# Nanobody variants against a Serratia DUF1496 domain-containing protein

The target is a DUF1496 domain-containing protein from Serratia: MKATVLCITPSEEAVGYLTAGKQYDIESTCSDGKCVRVIDDQGDEISIFVDQSSYGKFRELPKL

The starting nanobody, numbered sequentially along its chain: QLQLVESGGGLVQPGGSLRLSCEASGFTFESFMDAWYRQAPGKQRELVAFILFNGITRYADSVKGRFTISRDNAKNTVYLQMNSLRPEDTAIYYCAKYVFDDSGRIDDYWGKGTPVTVSS

Folding the sequences together gives this model.
């Protein structure tokens, strides 16, 4: 089962490129294990930090 | 104390229907997501469906069109309506509730599961 990060709520800054309720495929994991990399709605790769993301609130979930 | 209790499981023939309930008690924070998972013997637990605080629902392809997740906030209960059941739907079904704590961290809580058997 492929892992994703679910965007629960995007931050005010991220509303234009992350969507509430969308699961983003995890493309890679940061070398320190503290973040995952995803492709946002505009096609750009961004890093989502598990404990504190400036992009909003996220939860790693299995892909539906 | 925080508690999730699933009910509604049982034995059913293929093509039949079941409605699972997940009643929550003791929660002081509102859920941002409720989910149903299932796990068949010897297999990985899989996400079946979820419903977000804003009402968005999503379903696994294997159940889309047959299962419906819904929520009754007045009863603190989340439902899974399962129609057109198949033998491959046989599993223990778990509800999960995802909440923000006081610090804004995400906590998840799980029920003990309710068994569903679909057998001809």
């Amino acid at each position: 089962m492929k892992a994703t990060v679910l965007c629960i709520t995007p931050s005010e800054e991220a509303v234009g490129y992350l969507t509430a309720g969308k699961q983003y495929d995890i493309e890679s994991t940061c070398s320190d294990g503290k973040c995952v990399r995803v492709i946002d709605d505009q096609g750009d790769e961004i890093s989502i930090f598990v404990d504190q993301s400036s992009y909003g609130k996220f939860r790693e979930l299995p892909k539906l | 104390q925080l508690q999730l209790v699933e009910s509604g499981g049982g034995l059913v023939q293929p093509g039949g229907s079941l409605r699972l309930s997940c009643e929550a008690s003791g929660f002081t924070f509102e859920s941002f997501m409720d989910a149903w998972y299932r796990q068949a013997p010897g297999k990985q637990r899989e996400l079946v469906a979820f419903i977000l605080f804003n009402g968005i629902t999503r379903y696994a392809d294997s159940v889309k069109g047959r299962f419906t997740i819904s929520r009754d906030n007045a009863k603190n209960t989340v439902y899974l309506q399962m129609n057109s059941l198949r033998p491959e739907d046989t599993a223990i079904y778990y509800c999960a509730k995802y909440v923000f704590d006081d610090s804004g961290r995400i906590d998840d809580y799980w029920g003990k599961g309710t068994p569903v058997t679909v057998s001809s």

Every structure and outcome here is predicted, and none comes from a measurement.

## F100E

Does F100E strengthen the binder's hold on the target?

Yes, predicted binding becomes much stronger. In the starting design, F100 in CDR3 rests against target K57, whereas glutamate forms a salt bridge with it. Pairing the lysine with an opposite charge probably explains the gain. Nearby, binder D108 takes over from I106 in lying against target R59, and binder L52 meets target I8. This variant becomes the parent.

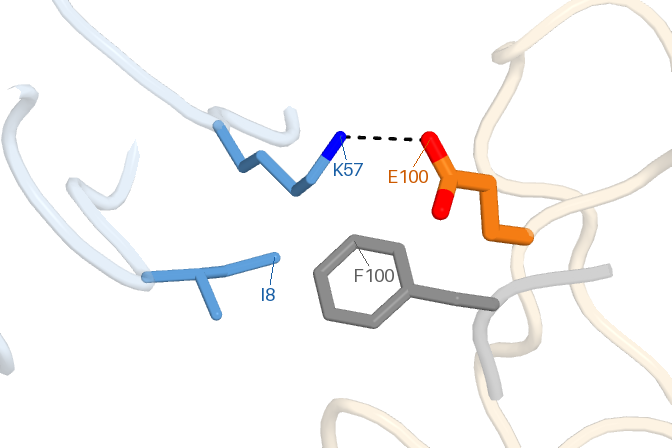
F100E beside target I8 and K57, with the old side chain gray, the new one orange and target residues blue. Each close-up shows one of several predicted models, with close polar atoms joined by dashes; the text counts only contacts that most of the models share.

## F32R

Can you say whether F32R raises binding?

It does, in the prediction. This CDR1 position trades a nonpolar contact with target I8 for a hydrogen bond to target T9, suggesting that a long, polar side chain suits the spot. Binder G104 gains a backbone hydrogen bond to target K57 and binder L52 reaches target A20, although binder R105 loses its salt bridge with target D51. F32R joins F100E in the parent.

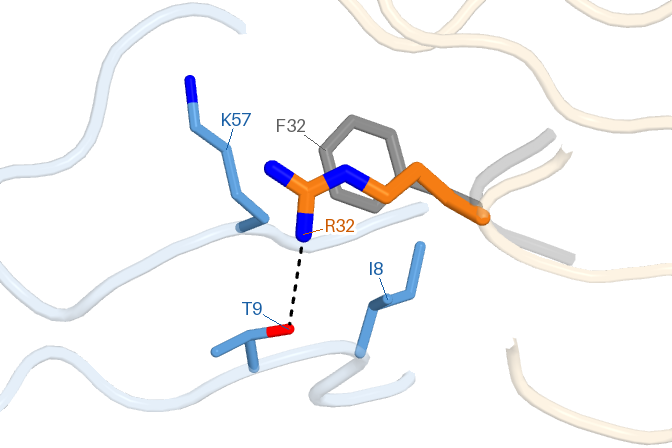
F32R with target I8, T9 and K57.

## R32F and G104N

Do R32F and G104N hurt binding?

Yes, they hurt predicted binding. Phenylalanine returns to target I8 and gives up the hydrogen bond to T9. In CDR3, N104 only grazes target K57, where glycine makes a backbone hydrogen bond. Undoing F32R probably contributes, but the share due to G104N is unknown. The parent stays.

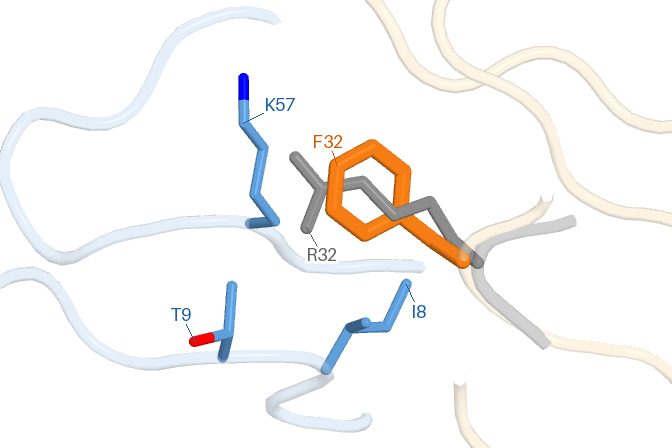
R32F with target I8, T9 and K57.

## I106M

Does I106M tighten the binder's grip?

No, modelled binding gets much weaker. In the parent, I106 in CDR3 touches target I8 and R59 and makes a backbone hydrogen bond to R59. Methionine keeps no lasting contact, and the surrounding interface rearranges, with binder R32 losing its bond to target T9. The stiffer, branched isoleucine may hold this loop against the target strand. I106 is kept.

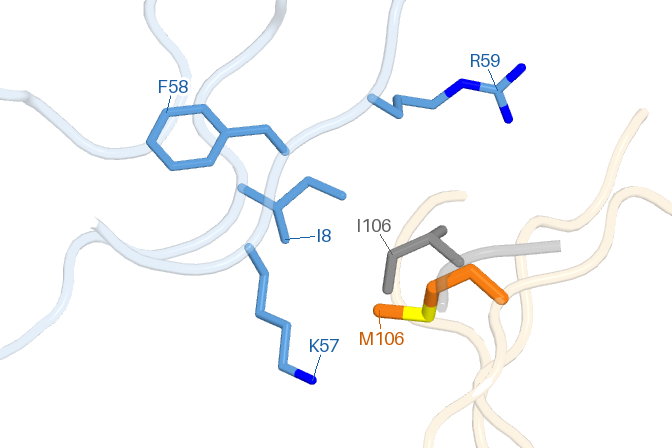
I106M with target I8, K57, F58 and R59.

## F53N

Would you expect F53N to raise binding?

It doesn't; predicted binding is about flat. F53 in CDR2 leans on target I8, while the smaller, polar asparagine finds no consistent partner. Binder R105 regains its salt bridge with target D51, so either the ring contributes little or its loss is offset. The parent is unchanged.

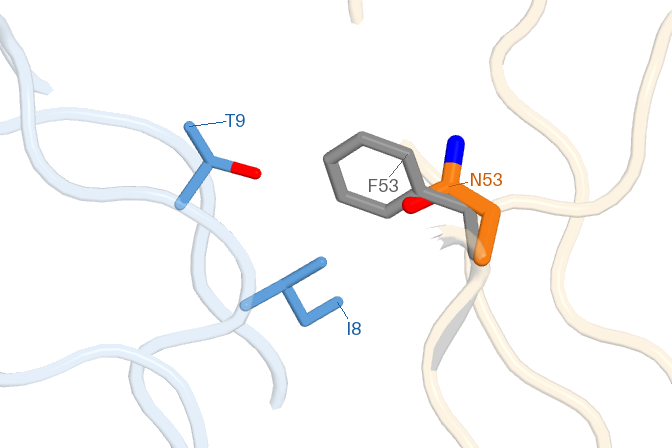
F53N with target I8 and T9.

## R58Y and D107E

Does pairing R58Y with D107E hurt binding?

Yes, the predicted harm is large. The parent's R58, in CDR2, donates a hydrogen bond to the backbone of target G21 and lies against L64, while its D107, in CDR3, hardly reaches target R59. The variant cannot be placed reliably on the target, so there are no new contacts to interpret and neither mutation can be singled out. Both are dropped.

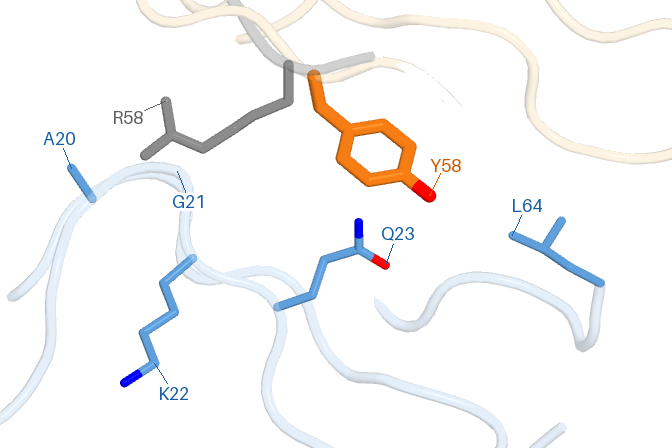
R58Y with target A20, G21, K22, Q23 and L64.

## R32I and D108V

Do R32I and D108V strengthen the hold on the target?

No, computed binding gets weaker. Binder I32 touches target I8 instead of bonding to T9. In CDR3, valine cannot keep the salt bridge from D108 to target R59 and only brushes that arginine. The bond from binder G104 to target K57 also goes. Each mutation removes a polar interaction, so either could be responsible, and neither is kept.

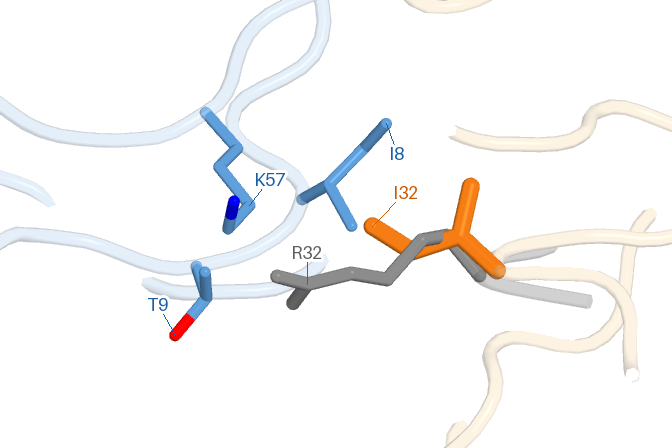
R32I with target I8, T9 and K57.

## I56M and D108E

Can you say whether I56M with D108E raises binding?

It doesn't; it lowers predicted binding. Binder M56 in CDR2 still touches target A20, and binder E108 keeps the salt bridge with target R59. Only the contact of binder L52 with target A20 disappears, so the contacts explain little. Longer, more flexible side chains may cost more to hold in place. The parent stands.

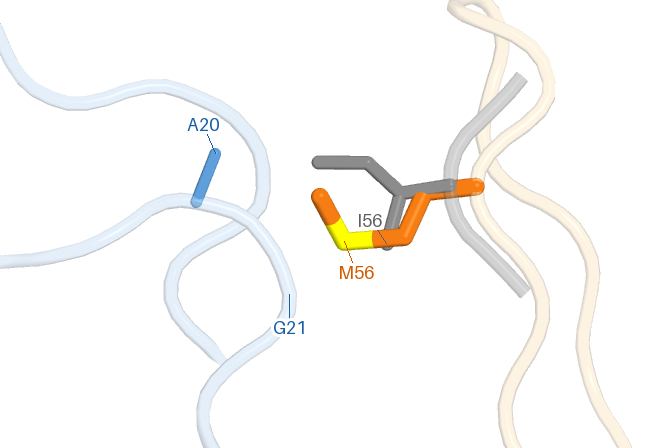
I56M with target A20 and G21.

## L52N and F53I

Do L52N and F53I hurt binding?

Yes, predicted binding suffers badly. In the parent, these CDR2 neighbours cover target A20 and I8, respectively. The variant has no dependable bound arrangement, leaving its contacts unknown. Because position 53 tolerates asparagine, suspicion falls on making position 52 polar, but this pair does not isolate that effect. Neither mutation is carried forward.

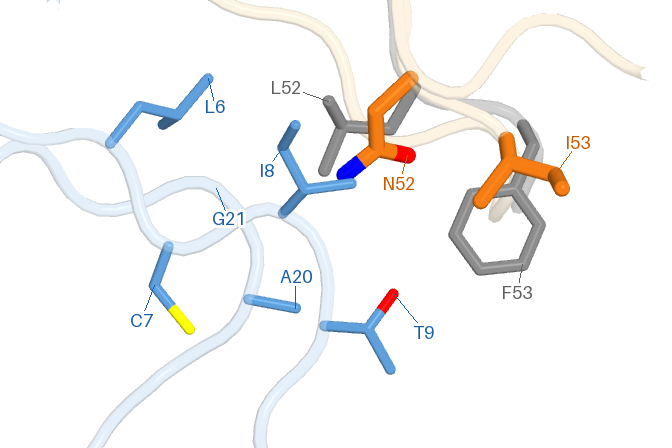
L52N and F53I laid onto the parent's pose, with target L6, C7, I8, T9, A20 and G21.

## I106L

Does I106L make the binder hold on more firmly?

No, binding is predicted to weaken. Leucine preserves the contact with target I8 and the backbone hydrogen bond to R59, but no longer nestles against that arginine. Binder L52 and R58 also lose touch with target A20 and L64, respectively. Taken with I106M, this suggests that the site favors isoleucine's particular shape, branched close to the backbone. I106 stays.

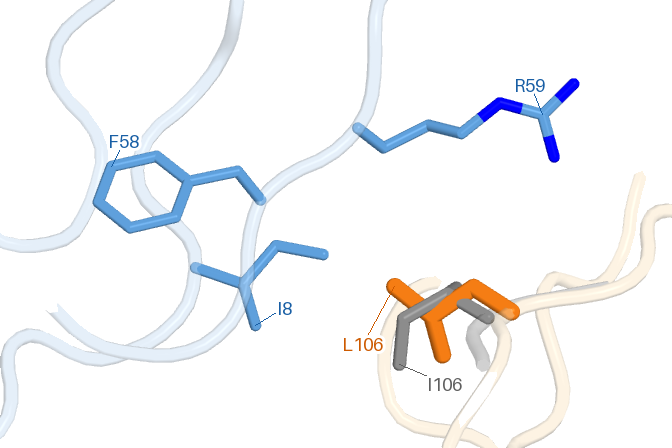
I106L with target I8, F58 and R59.

## Y59V and G104K

Would Y59V with G104K raise binding?

It wouldn't; modelled binding falls. Binder position 59 in CDR2 only skims target L64 with either side chain, and binder K104 retains the backbone hydrogen bond to target K57. Binder L52 and I106 lose target A20 and I8, respectively, although binder R105 regains its bridge to target D51. A positive charge beside target K57 may be unfavorable, but Y59V could matter too. The parent is retained.

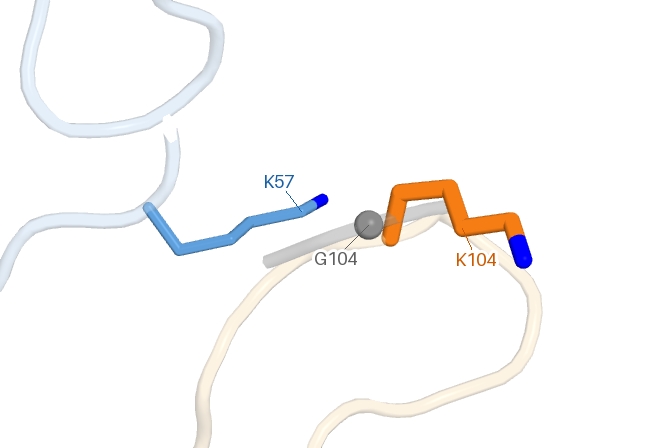
G104K with target K57.

## F53Y

Does F53Y hurt binding?

No, predicted binding is essentially unchanged. Tyrosine keeps the ring on target I8, extends the contact to T9 and forms a hydrogen bond there. The new bond may merely repay the cost of taking polar groups out of water. As with F53N, altered contacts here make little difference, and the parent keeps F53.

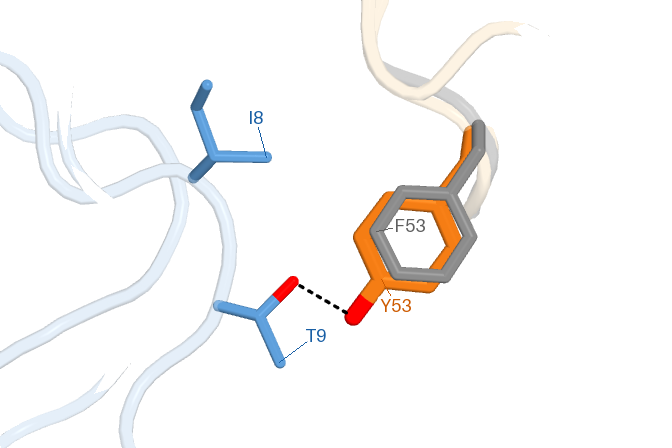
F53Y with target I8 and T9.

## I56W

Does I56W strengthen the binder's hold?

No, computed binding weakens. Tryptophan sits against A20 in a target loop, just as isoleucine does, so the contacts do not explain the decline. The bulky ring finds no additional partner and may fit less comfortably. I56 remains.

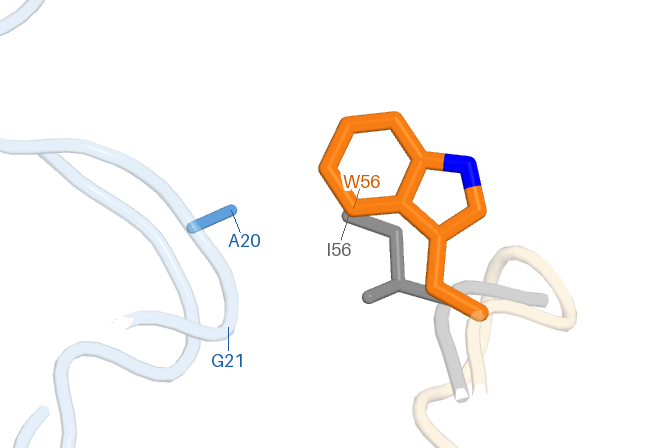
I56W with target A20 and G21.

## R58Q and R105T

Can you say whether R58Q and R105T raise binding?

They don't; they lower predicted binding. Binder Q58 loses the hydrogen bond to the backbone of target G21 and scarcely reaches G21 or L64. In CDR3, T105 keeps only a trace of arginine's contact with target D51. Both replacements are shorter and uncharged, so lost reach or charge at either site could be the cause. Both are discarded.

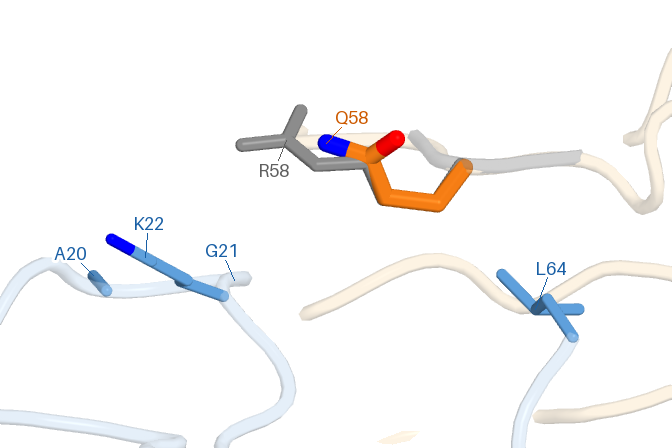
R58Q with target A20, G21, K22 and L64.

## E100Y

Does E100Y hurt binding?

Yes, it hurts modelled binding greatly. Tyrosine lies against target K57 but cannot form glutamate's salt bridge. Binder G104 also loses its bond to that lysine, and binder L52 and I106 lose target A20 and I8, respectively. Both aromatic residues seen at position 100 fare far worse than glutamate, which points to the negative charge. E100 stays.

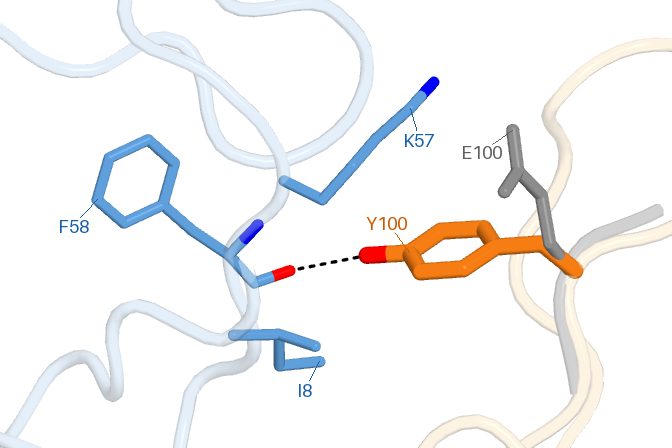
E100Y with target I8, K57 and F58.

## R58W

Does R58W improve the grip on the target?

No, predicted binding becomes far weaker. Tryptophan settles against target Q23, abandoning arginine's hydrogen bond to G21 and its contact with L64. Binder M33 and framework residue L47 lose target L61, while framework residue Y37 loses target P62. The large ring may displace the target's C-terminal stretch from the nanobody. The parent is unchanged.

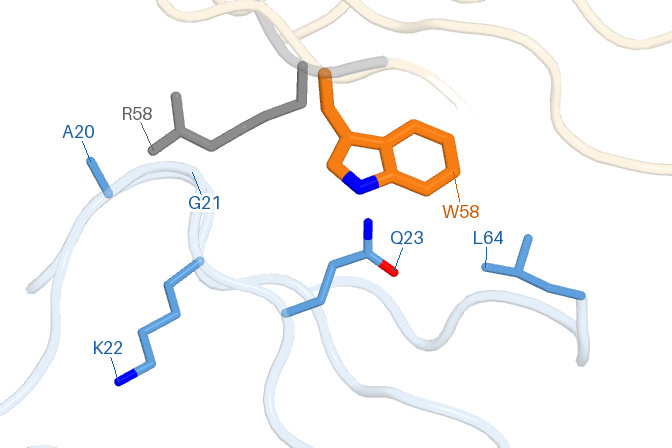
R58W with target A20, G21, K22, Q23 and L64.

## M33I and R58K

Would you expect M33I with R58K to raise binding?

It does, according to the prediction. In CDR1, M33 touches target L6 and L61, whereas I33 touches target L6, I8 and R59. Binder K58 rests against target G21 without arginine's hydrogen bond or L64 contact. Binder R32 loses its bond to target T9, and binder F50 and L52 lose target G21 and A20, respectively. A closer fit across the target's strands may outweigh these losses, but neither mutation can take the credit alone. Both enter the parent.

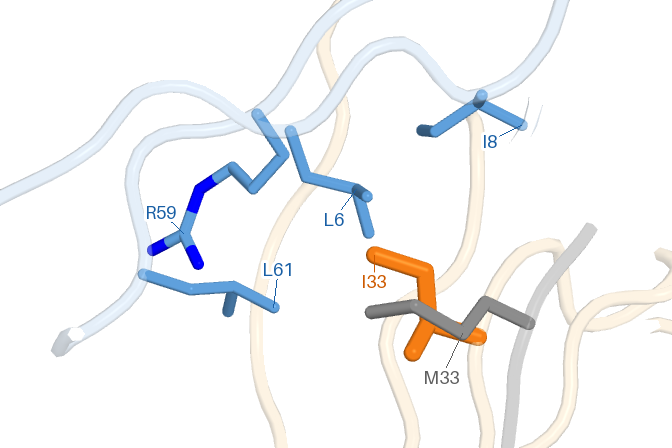
M33I with target L6, I8, R59 and L61.

## F50I

Does F50I hurt binding?

Yes, it hurts predicted binding. In the parent, F50 in CDR2 spans target L6, Q23, L61 and L64, while isoleucine reaches only L6 and L64. Binder E100 also lies less closely against target K57, although binder L47 gains target P62. The broad ring probably covers this leucine-rich patch better, and F50 is kept.

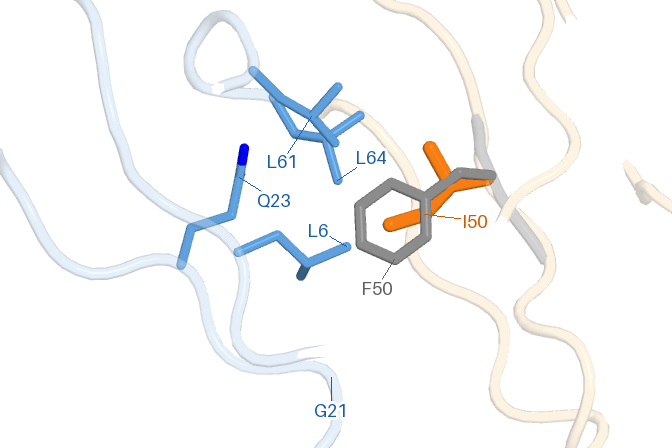
F50I with target L6, G21, Q23, L61 and L64.

## F32R, M33I, R58K and F100E together

The best design overall carries these four mutations. It is predicted to bind far better than the start, and its interface is modelled with confidence.

Its sequence: QLQLVESGGGLVQPGGSLRLSCEASGFTFESRIDAWYRQAPGKQRELVAFILFNGITKYADSVKGRFTISRDNAKNTVYLQMNSLRPEDTAIYYCAKYVEDDSGRIDDYWGKGTPVTVSS

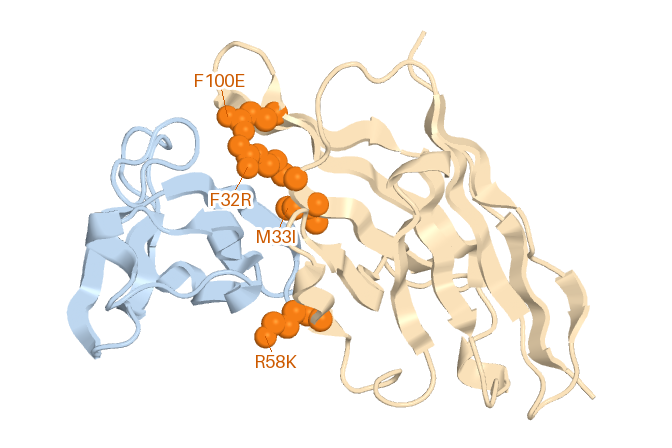
The whole final complex, with the target pale blue, the binder pale orange and side chains that differ from the start as orange spheres.

## What this target wants from a binder

The predictions favor acidic CDR3 residues facing the target's basic strand. The clearest case is binder E100 opposite target K57. Binder D108 pairs with target R59, though its effect is never isolated. Between them, the favored design keeps glycine at 104, hydrogen-bonded to target K57, and isoleucine at 106, which outperforms leucine and especially methionine.

They also favor well-fitted nonpolar cover for target L6, I8, L61, P62 and L64. Binder F50 supplies a broad ring, supported by I33, Y98 and the framework residues Y37, L47 and A60. Arginine is preferred to phenylalanine at binder position 32, although in the final design it lies against target I8 without bonding to T9. Near target A20 and G21, the best design has isoleucine at 56 and a slender, positive side chain at 58, where lysine is supported only alongside I33.

The predictions argue against aromatic residues at binder position 100, tryptophan at 56 or 58, isoleucine in place of the ring at 50 and, less certainly, a polar residue at 52. Position 53 accepts asparagine or tyrosine, but neither improves predicted binding.